Mutations at the interface of an antibody Fv and a DUF3368 protein

The target is a DUF3368 domain-containing protein from Actinomycetota, or possibly one domain of it: MTTKGLLVFDSSPLNHFARANELETLRKLVQDFECVTTKAVLSELRKGVDRYPSIAAATALDWITVVPCDDLDELYLFGHYMNRLGNSQRNAGEASVLAWAEAHSAAAYIDDQVACNVGRARGVRVHRTLQLVIAAFKGGLLTETRAQEVIRSLADADARFPQTVREDLLGWARSQDPPLL

The starting binder is an antibody Fv: VH: DVQLQESGPSLVKPSQTLSLTCSVTGDSVSDKIWSWIRKFPGNRLEYMGFVFGKGKTYYNPSLKSRISITRDTSKNQYYLDLNSVTTEDTATYYCANVSMEYWGQGTLVTVSA VL: DIVLTQSPATLSVTPGNSVSLSCRASQSVSKALHWYQQKSHESPRLLIKYTKILASGIPSRFSGSGSGTDFTLSINSVETEDFGMYFCQQRRSKPKTFGGGTKLEIK

A model of the two together, with the target as the first chain:
Amino acid sequence: MTTKGLLVFDSSPLNHFARANELETLRKLVQDFECVTTKAVLSELRKGVDRYPSIAAATALDWITVVPCDDLDELYLFGHYMNRLGNSQRNAGEASVLAWAEAHSAAAYIDDQVACNVGRARGVRVHRTLQLVIAAFKGGLLTETRAQEVIRSLADADARFPQTVREDLLGWARSQDPPLL
Amino acid sequence: DVQLQESGPSLVKPSQTLSLTCSVTGDSVSDKIWSWIRKFPGNRLEYMGFVFGKGKTYYNPSLKSRISITRDTSKNQYYLDLNSVTTEDTATYYCANVSMEYWGQGTLVTVSA
Amino acid sequence: DIVLTQSPATLSVTPGNSVSLSCRASQSVSKALHWYQQKSHESPRLLIKYTKILASGIPSRFSGSGSGTDFTLSINSVETEDFGMYFCQQRRSKPKTFGGGTKLEIK
């Protein structure tokens, strides 16, 4: 079996898939990848369990390896990303994900636009949840109907998408410059 | 498409300082991590250290205070200085990026009287 | 320092046969174990990152497995271009140590 790559997840995709009860869908979509998240992301997810008990499922996934992001090169990169993101504790998850991705040449799944831009400016491959679902449709892992249902469920779990995506994911994807389909 | 290329002398005498340059194209040396690795005769590889930004370095304890890695962002280069060399420092020296996906071609440095 | 022990030191194989190369760590490196190939007069080439992820451009006949302290690089149906040195490297803790290498040679 050929593994397609190394993915590191920020808290937002994991949070939303957990709250949408779509974590099994996520596992199937990334089953050909090696998936990791960081201790900082895990800590952020755990803080959300009190308000949304379904988030607890994202803290115990057996198909995601939790990495500490504590080697010196990772820590120096982490500090750099913290400075670019505003030096707030709330950015620690995103900074750790970008630092680990840069150090290990992994693709990162992050939904925050500022964090995506900071990572891309440094050559990190950064993708959003919408891109994951669109890629799954293009690769035949999801039907059009199922992809739309997943997006609606994520939006119901407070994922922030452009207004038209909730009703017409593929129409939105085709309208992008450049088109996502 | 990052490319790295080592340059410097191929022969250094014992007790002198070994000084090498890595020239980087396709990426900036500023605010990124850049490494030196060496391969001894007998095929043993040793991670020597890295430089990141101003004054942020890591050096393998095996090299103690003999090693210095610095950079010049205006030339897009970074450097290795290894002091007080002995014949045991004879090796092929490589520069590489943080993920070690991109390596220079390597330069053999012989330490001999 | 984490010591990586590779075995065997030399492996002679006829092209078309399959081989497995071993790397054992002195303490757990979780999955932070990478594999490099180095042919004569070339730089090391990243083959596998993070235990089992093929680097860009690496043929699917290469695969990796393991976790913790025991890791394996497998080459299914060895081709003539595969002969050379193979090194494992751990990136869990500093210093990032390499194994002593396995030489894959034609039988």

Antibody residues are marked HC or LC for the heavy or light chain and numbered sequentially along each, while unmarked residues belong to the target. The site includes a helix bearing L72, D73, Y76, L77 and H80, which faces HC I33 and the aromatic side chains of CDR-H2. Just before it lie the acidic loop residues D70 and D71, which, along with D73, meet the basic CDR-L3. Elsewhere, CDR-H3 touches A103 and S105, CDR-H1 reaches R84 and R122, and CDR-L2 covers L6, E34 and W100.

Each variant is made from the best design so far, called the template, and compared with it. All structures and binding effects here come from computation and would have to be checked by experiment.

HC V98→F is a far poorer predicted binder than the starting design. The valine, in CDR-H3, rests against A103, and with phenylalanine in its place the antibody can no longer be positioned reliably on the target. The ring may be too large for the space, although there is no trustworthy structure in which to see a clash.

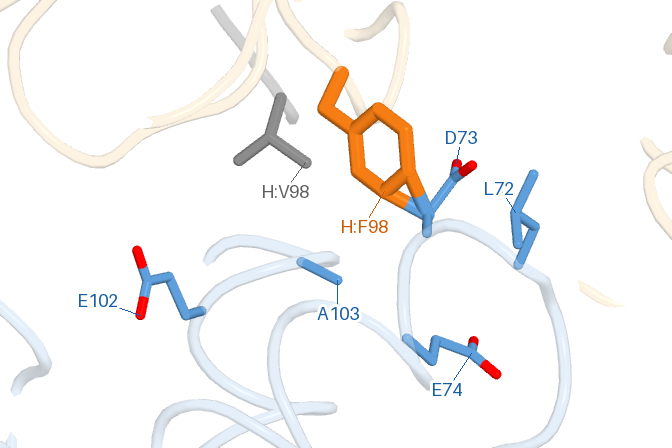
HC V98→F, with the old side chain in gray, the new one in orange, and target L72, D73, E74, E102 and A103 in blue. Each close-up shows one of several predicted models, with close polar atoms joined by dashes; only those that persist from model to model count as bonds in the text.

With HC E101→L, predicted binding is essentially unchanged. This CDR-H3 glutamate lies against S105 and hydrogen-bonds to it, whereas leucine has no polar side-chain atoms and only grazes the serine. LC K31 and LC K52 gain contact with E34 and T3, respectively, so the lost bond is presumably either minor or offset. The glutamate stays.

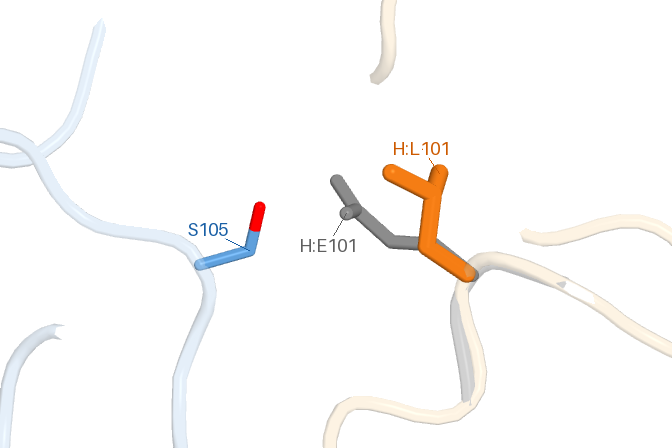
HC E101→L beside target S105.

LC Y50→V is expected to make little difference to binding. The CDR-L2 tyrosine spreads over L6, E34 and W100, while the smaller valine meets V67 in a shifted pose. New hydrogen bonds join LC S30 to D70 and LC H34 to D71, but HC F50 and HC Y58 leave L72, and HC K32 loses its packing against R122. This looks like an even exchange across the interface, and it is not adopted.

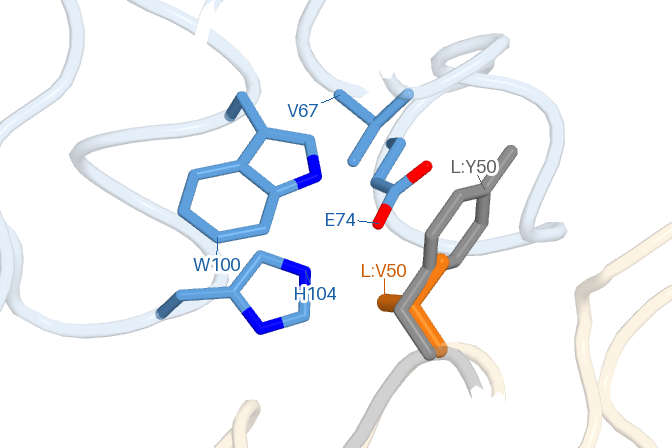
LC Y50→V, with the old binder laid onto the new pose, near target V67, E74, W100 and H104.

HC G53→D is a better predicted binder and becomes the template. Glycine at this CDR-H2 position has no consistent partner, but aspartate hydrogen-bonds to H80, and HC D31 adds a salt bridge to R122. A carboxylate is a natural acceptor for a histidine ring NH. Replacing glycine also restricts the backbone, however, so this variant alone cannot tell us which effect matters.

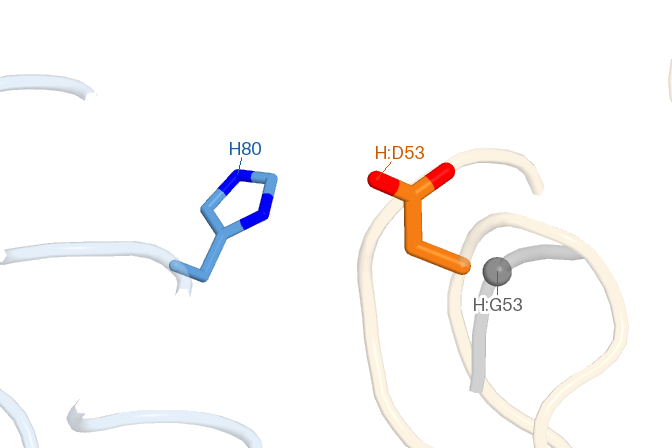
HC G53→D next to target H80.

Computed binding holds about level with HC K56→I. Both side chains lean on Y76 from CDR-H2, lysine presumably through its hydrocarbon stem, so the positive charge seems dispensable. Farther off, HC V98 picks up D73 and LC K94 loses a backbone hydrogen bond to D71. The template keeps its lysine.

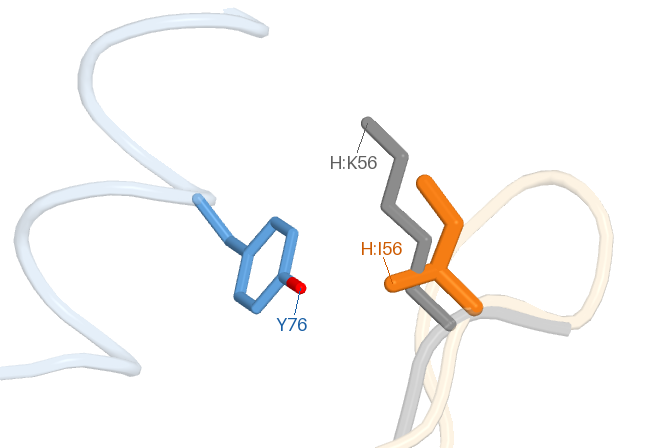
HC K56→I alongside target Y76.

HC D31→A leaves predicted binding much as it is. The CDR-H1 aspartate touches H80 and forms salt bridges with R84 and R122. Alanine retains only the backbone hydrogen bond to R122, and the bond from HC D53 to H80 goes too. Perhaps these charge pairs contribute little once the cost of shedding water is paid. The mutation is not carried forward.

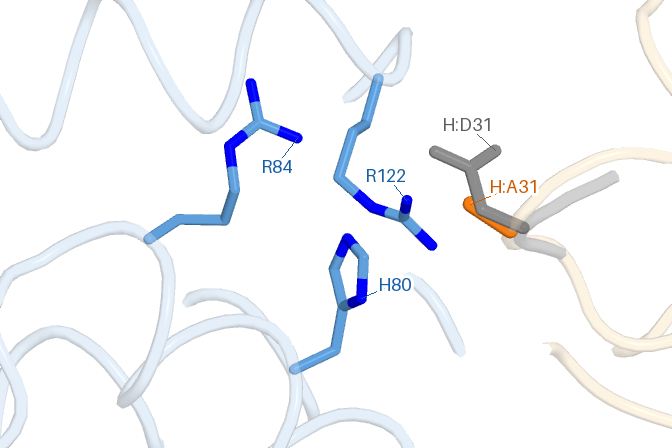
HC D31→A with target H80, R84 and R122.

LC K94→R is expected neither to help nor to hurt appreciably. In CDR-L3, the lysine bridges to both D71 and D73, while arginine keeps the D71 bridge and lies along L72. LC R91 and LC K96 gain bridges to D73 and D71, respectively, and HC D53 loses its bond to H80. The basic residues appear able to trade acidic partners with little net effect, and the template stands.

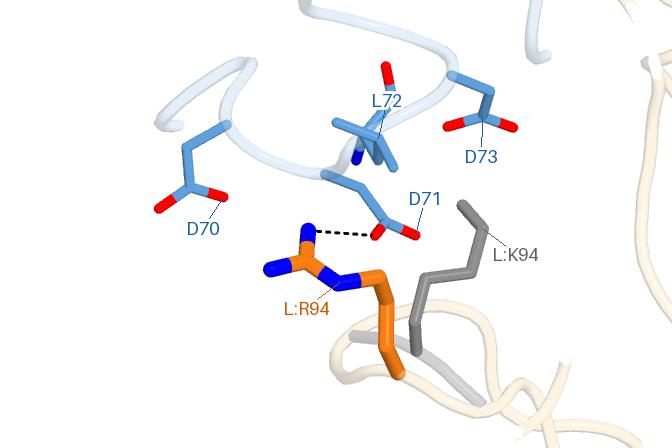
LC K94→R beside target D70, D71, L72 and D73.

Predicted binding is about the same with HC D53→A, although alanine gives up the hydrogen bond to H80 and finds no other lasting contact. That makes the bond a doubtful explanation for the earlier gain over glycine. An inference that fits both substitutions is that even a small side chain steadies this part of CDR-H2. Aspartate remains in the template.

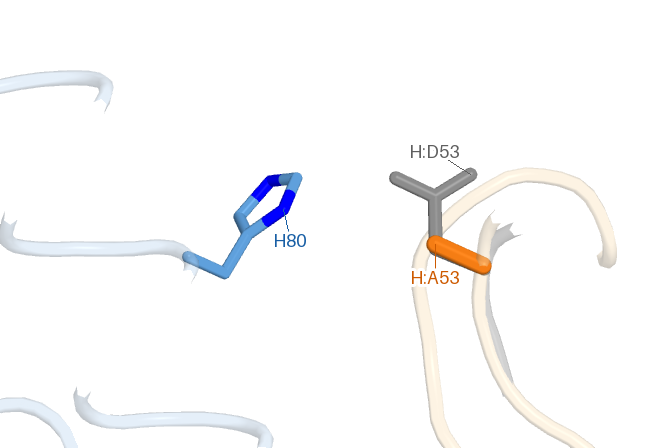
HC D53→A near target H80.

Computed binding goes down sharply with HC F50→D. The CDR-H2 phenylalanine sits against L72, D73 and Y76, and aspartate replaces that packing with a negative charge close to D73. HC D31 also loses its H80 contact and its salt bridges. Lost nonpolar surface and charge repulsion probably both contribute, and new contacts, including those of HC I33 and HC D53 with Y76, do not compensate.

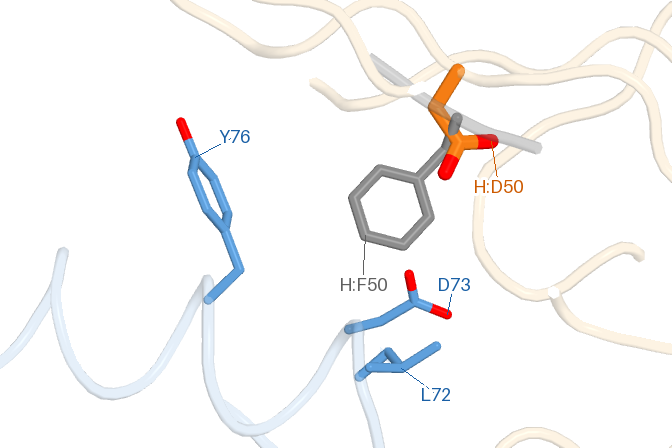
HC F50→D with target L72, D73 and Y76.

HC I33→A is expected to be a much weaker binder. The isoleucine extends from CDR-H1 to D73 and L77, one helical turn apart, and the alanine variant yields no dependable model of the complex. A methyl group probably cannot fill the space against the helix, which suggests that this packing helps seat the whole antibody.

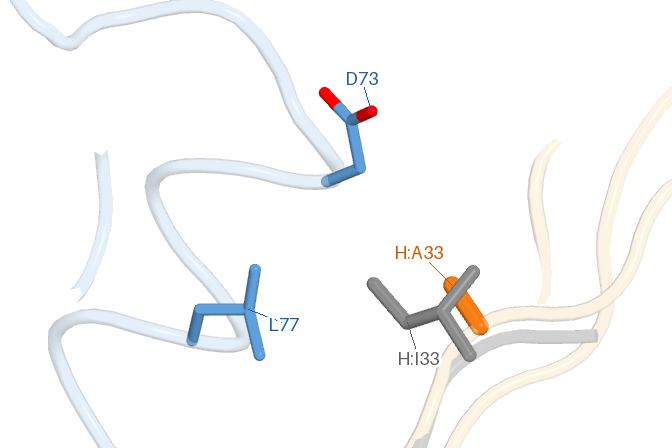
HC I33→A near target D73 and L77.

HC E101→R is a comparable predicted binder, and is not kept. Like leucine before it, arginine only brushes S105, where glutamate makes a hydrogen bond. The bond between HC D53 and H80 is also absent. With acidic, nonpolar and basic side chains all faring alike, this position seems to ask for no particular chemistry.

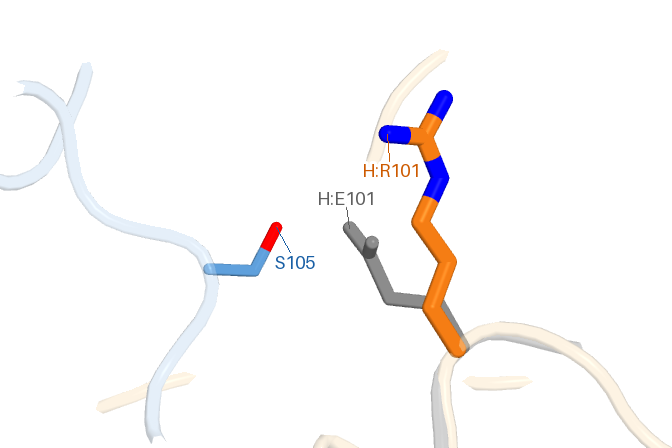
HC E101→R next to target S105.

With HC F50→Y, predicted binding is greatly reduced. Tyrosine still contacts D73 and Y76 and even hydrogen-bonds to the D73 backbone, but it loses L72. The HC D53 bond to H80 and the LC K94 backbone bond to D71 disappear as well, though other variants tolerate each of these losses. Taken with the aspartate result, this suggests a snug spot that suits a plain ring and accommodates polar oxygen poorly.

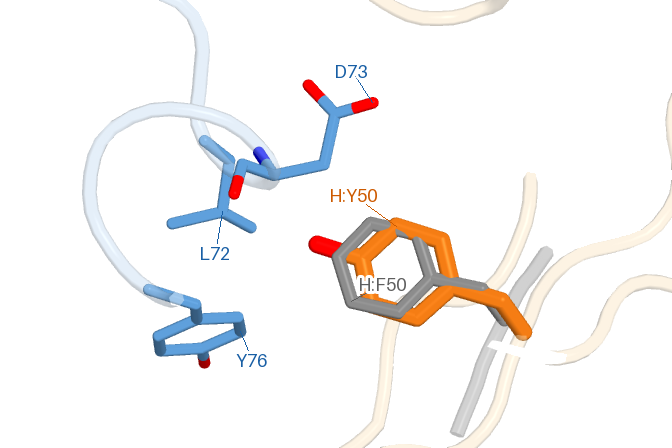
HC F50→Y beside target L72, D73 and Y76.

Computed binding goes up with LC K94→H, which joins HC G53→D in the template. Histidine gives up the lysine's salt bridges to D71 and D73 but keeps the backbone hydrogen bond to D71, adds a side-chain hydrogen bond to it, and nestles against both aspartates. Since arginine brings no gain, a compact polar ring may fit this spot better than a long, flexible cation.

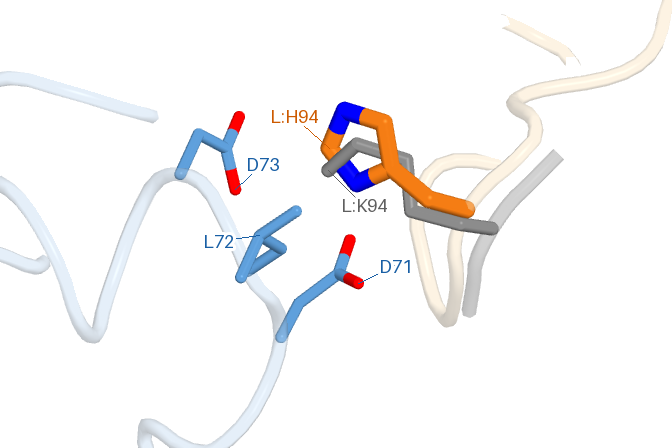
LC K94→H with target D71, L72 and D73.

Against this new template, HC F52→Y leaves predicted binding roughly unchanged. The CDR-H2 phenylalanine covers Y76, L77 and H80, whereas tyrosine stays on Y76 and hydrogen-bonds to H80. Meanwhile HC D53 loses its own bond to H80, and HC D31 its salt bridge to R122. A hydroxyl is apparently easier to house here than at HC 50, but it offers no advantage and phenylalanine stays.

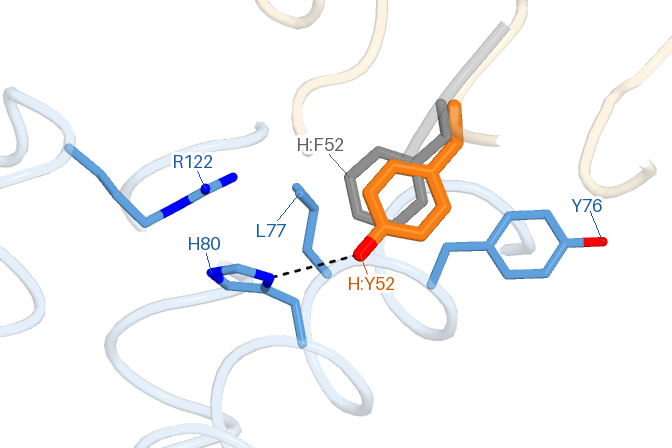
HC F52→Y among target Y76, L77, H80 and R122.

HC V98→S is expected to hurt binding. In the current template the valine fits against E102 and A103. Serine scarcely reaches E102, and HC E101 loses its hydrogen bond to S105. Because that bond looks dispensable in other variants, lost nonpolar packing is the likelier cause. Together with the phenylalanine result, this points to a need for a modestly sized hydrophobic residue.

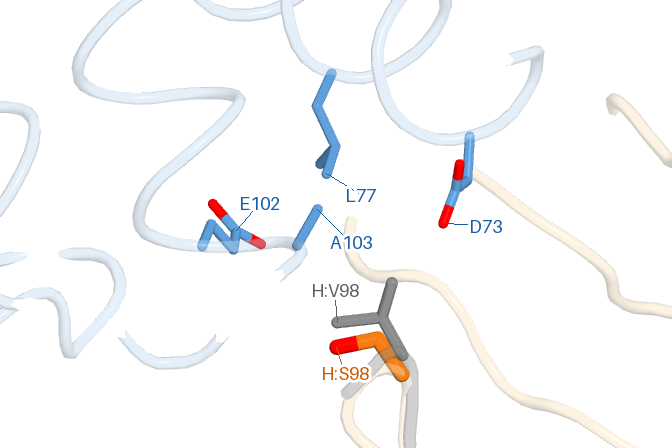
HC V98→S with target D73, L77, E102 and A103.

HC Y58→F is expected to bind about as well as the template. Either ring meets L72 from CDR-H2, so the hydroxyl seems to add little. The bond from HC D53 to H80 again drops out at no evident cost, and the tyrosine is retained.

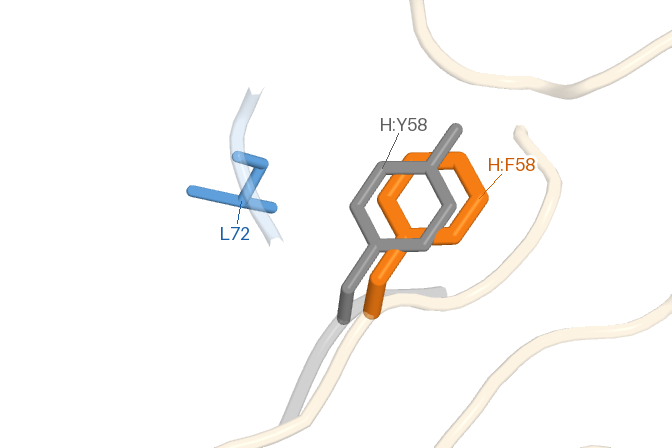
HC Y58→F alongside target L72.

The best design overall carries HC G53→D + LC K94→H. It is a far better predicted binder than the starting Fv, and its interface is modelled with confidence.

Its sequence is: VH: DVQLQESGPSLVKPSQTLSLTCSVTGDSVSDKIWSWIRKFPGNRLEYMGFVFDKGKTYYNPSLKSRISITRDTSKNQYYLDLNSVTTEDTATYYCANVSMEYWGQGTLVTVSA VL: DIVLTQSPATLSVTPGNSVSLSCRASQSVSKALHWYQQKSHESPRLLIKYTKILASGIPSRFSGSGSGTDFTLSINSVETEDFGMYFCQQRRSHPKTFGGGTKLEIK

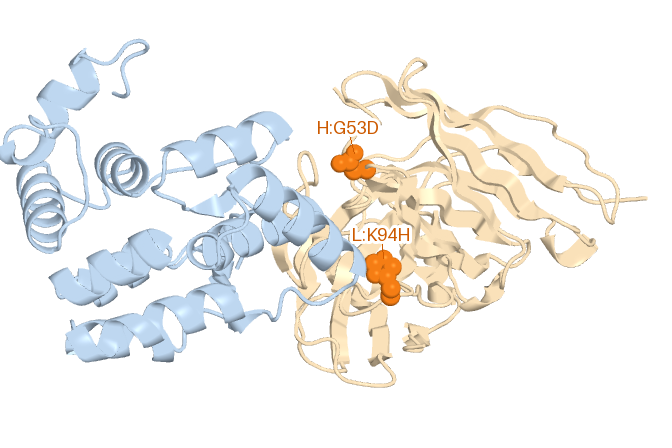
The final complex, with the target in pale blue, the antibody in pale orange, and the side chains of HC G53→D + LC K94→H as orange spheres.

The predictions favor, above all, closely fitted nonpolar side chains against the target's helices: phenylalanine at HC 50 for L72, D73 and Y76, isoleucine at HC 33 for D73 and L77, and valine at HC 98 for E102 and A103. Around D70, D71 and D73, the favored design keeps basic residues at LC 92 and LC 96, neither of which is mutated here, with histidine preferred to lysine at LC 94. At HC 53, aspartate improves on glycine and alanine does about as well, so a charge seems unnecessary.

There is more latitude at HC 31, HC 56, HC 101 and LC 50, although valine at LC 50 shifts the pose, and either phenylalanine or tyrosine serves at HC 52 and HC 58. An extra hydrogen bond or salt bridge is by itself a poor guide to computed binding. What the predictions argue against is disturbing the packed center, whether by trimming HC 33 to alanine, making HC 98 bulky or small and polar, or putting an acid or even a hydroxyl at HC 50.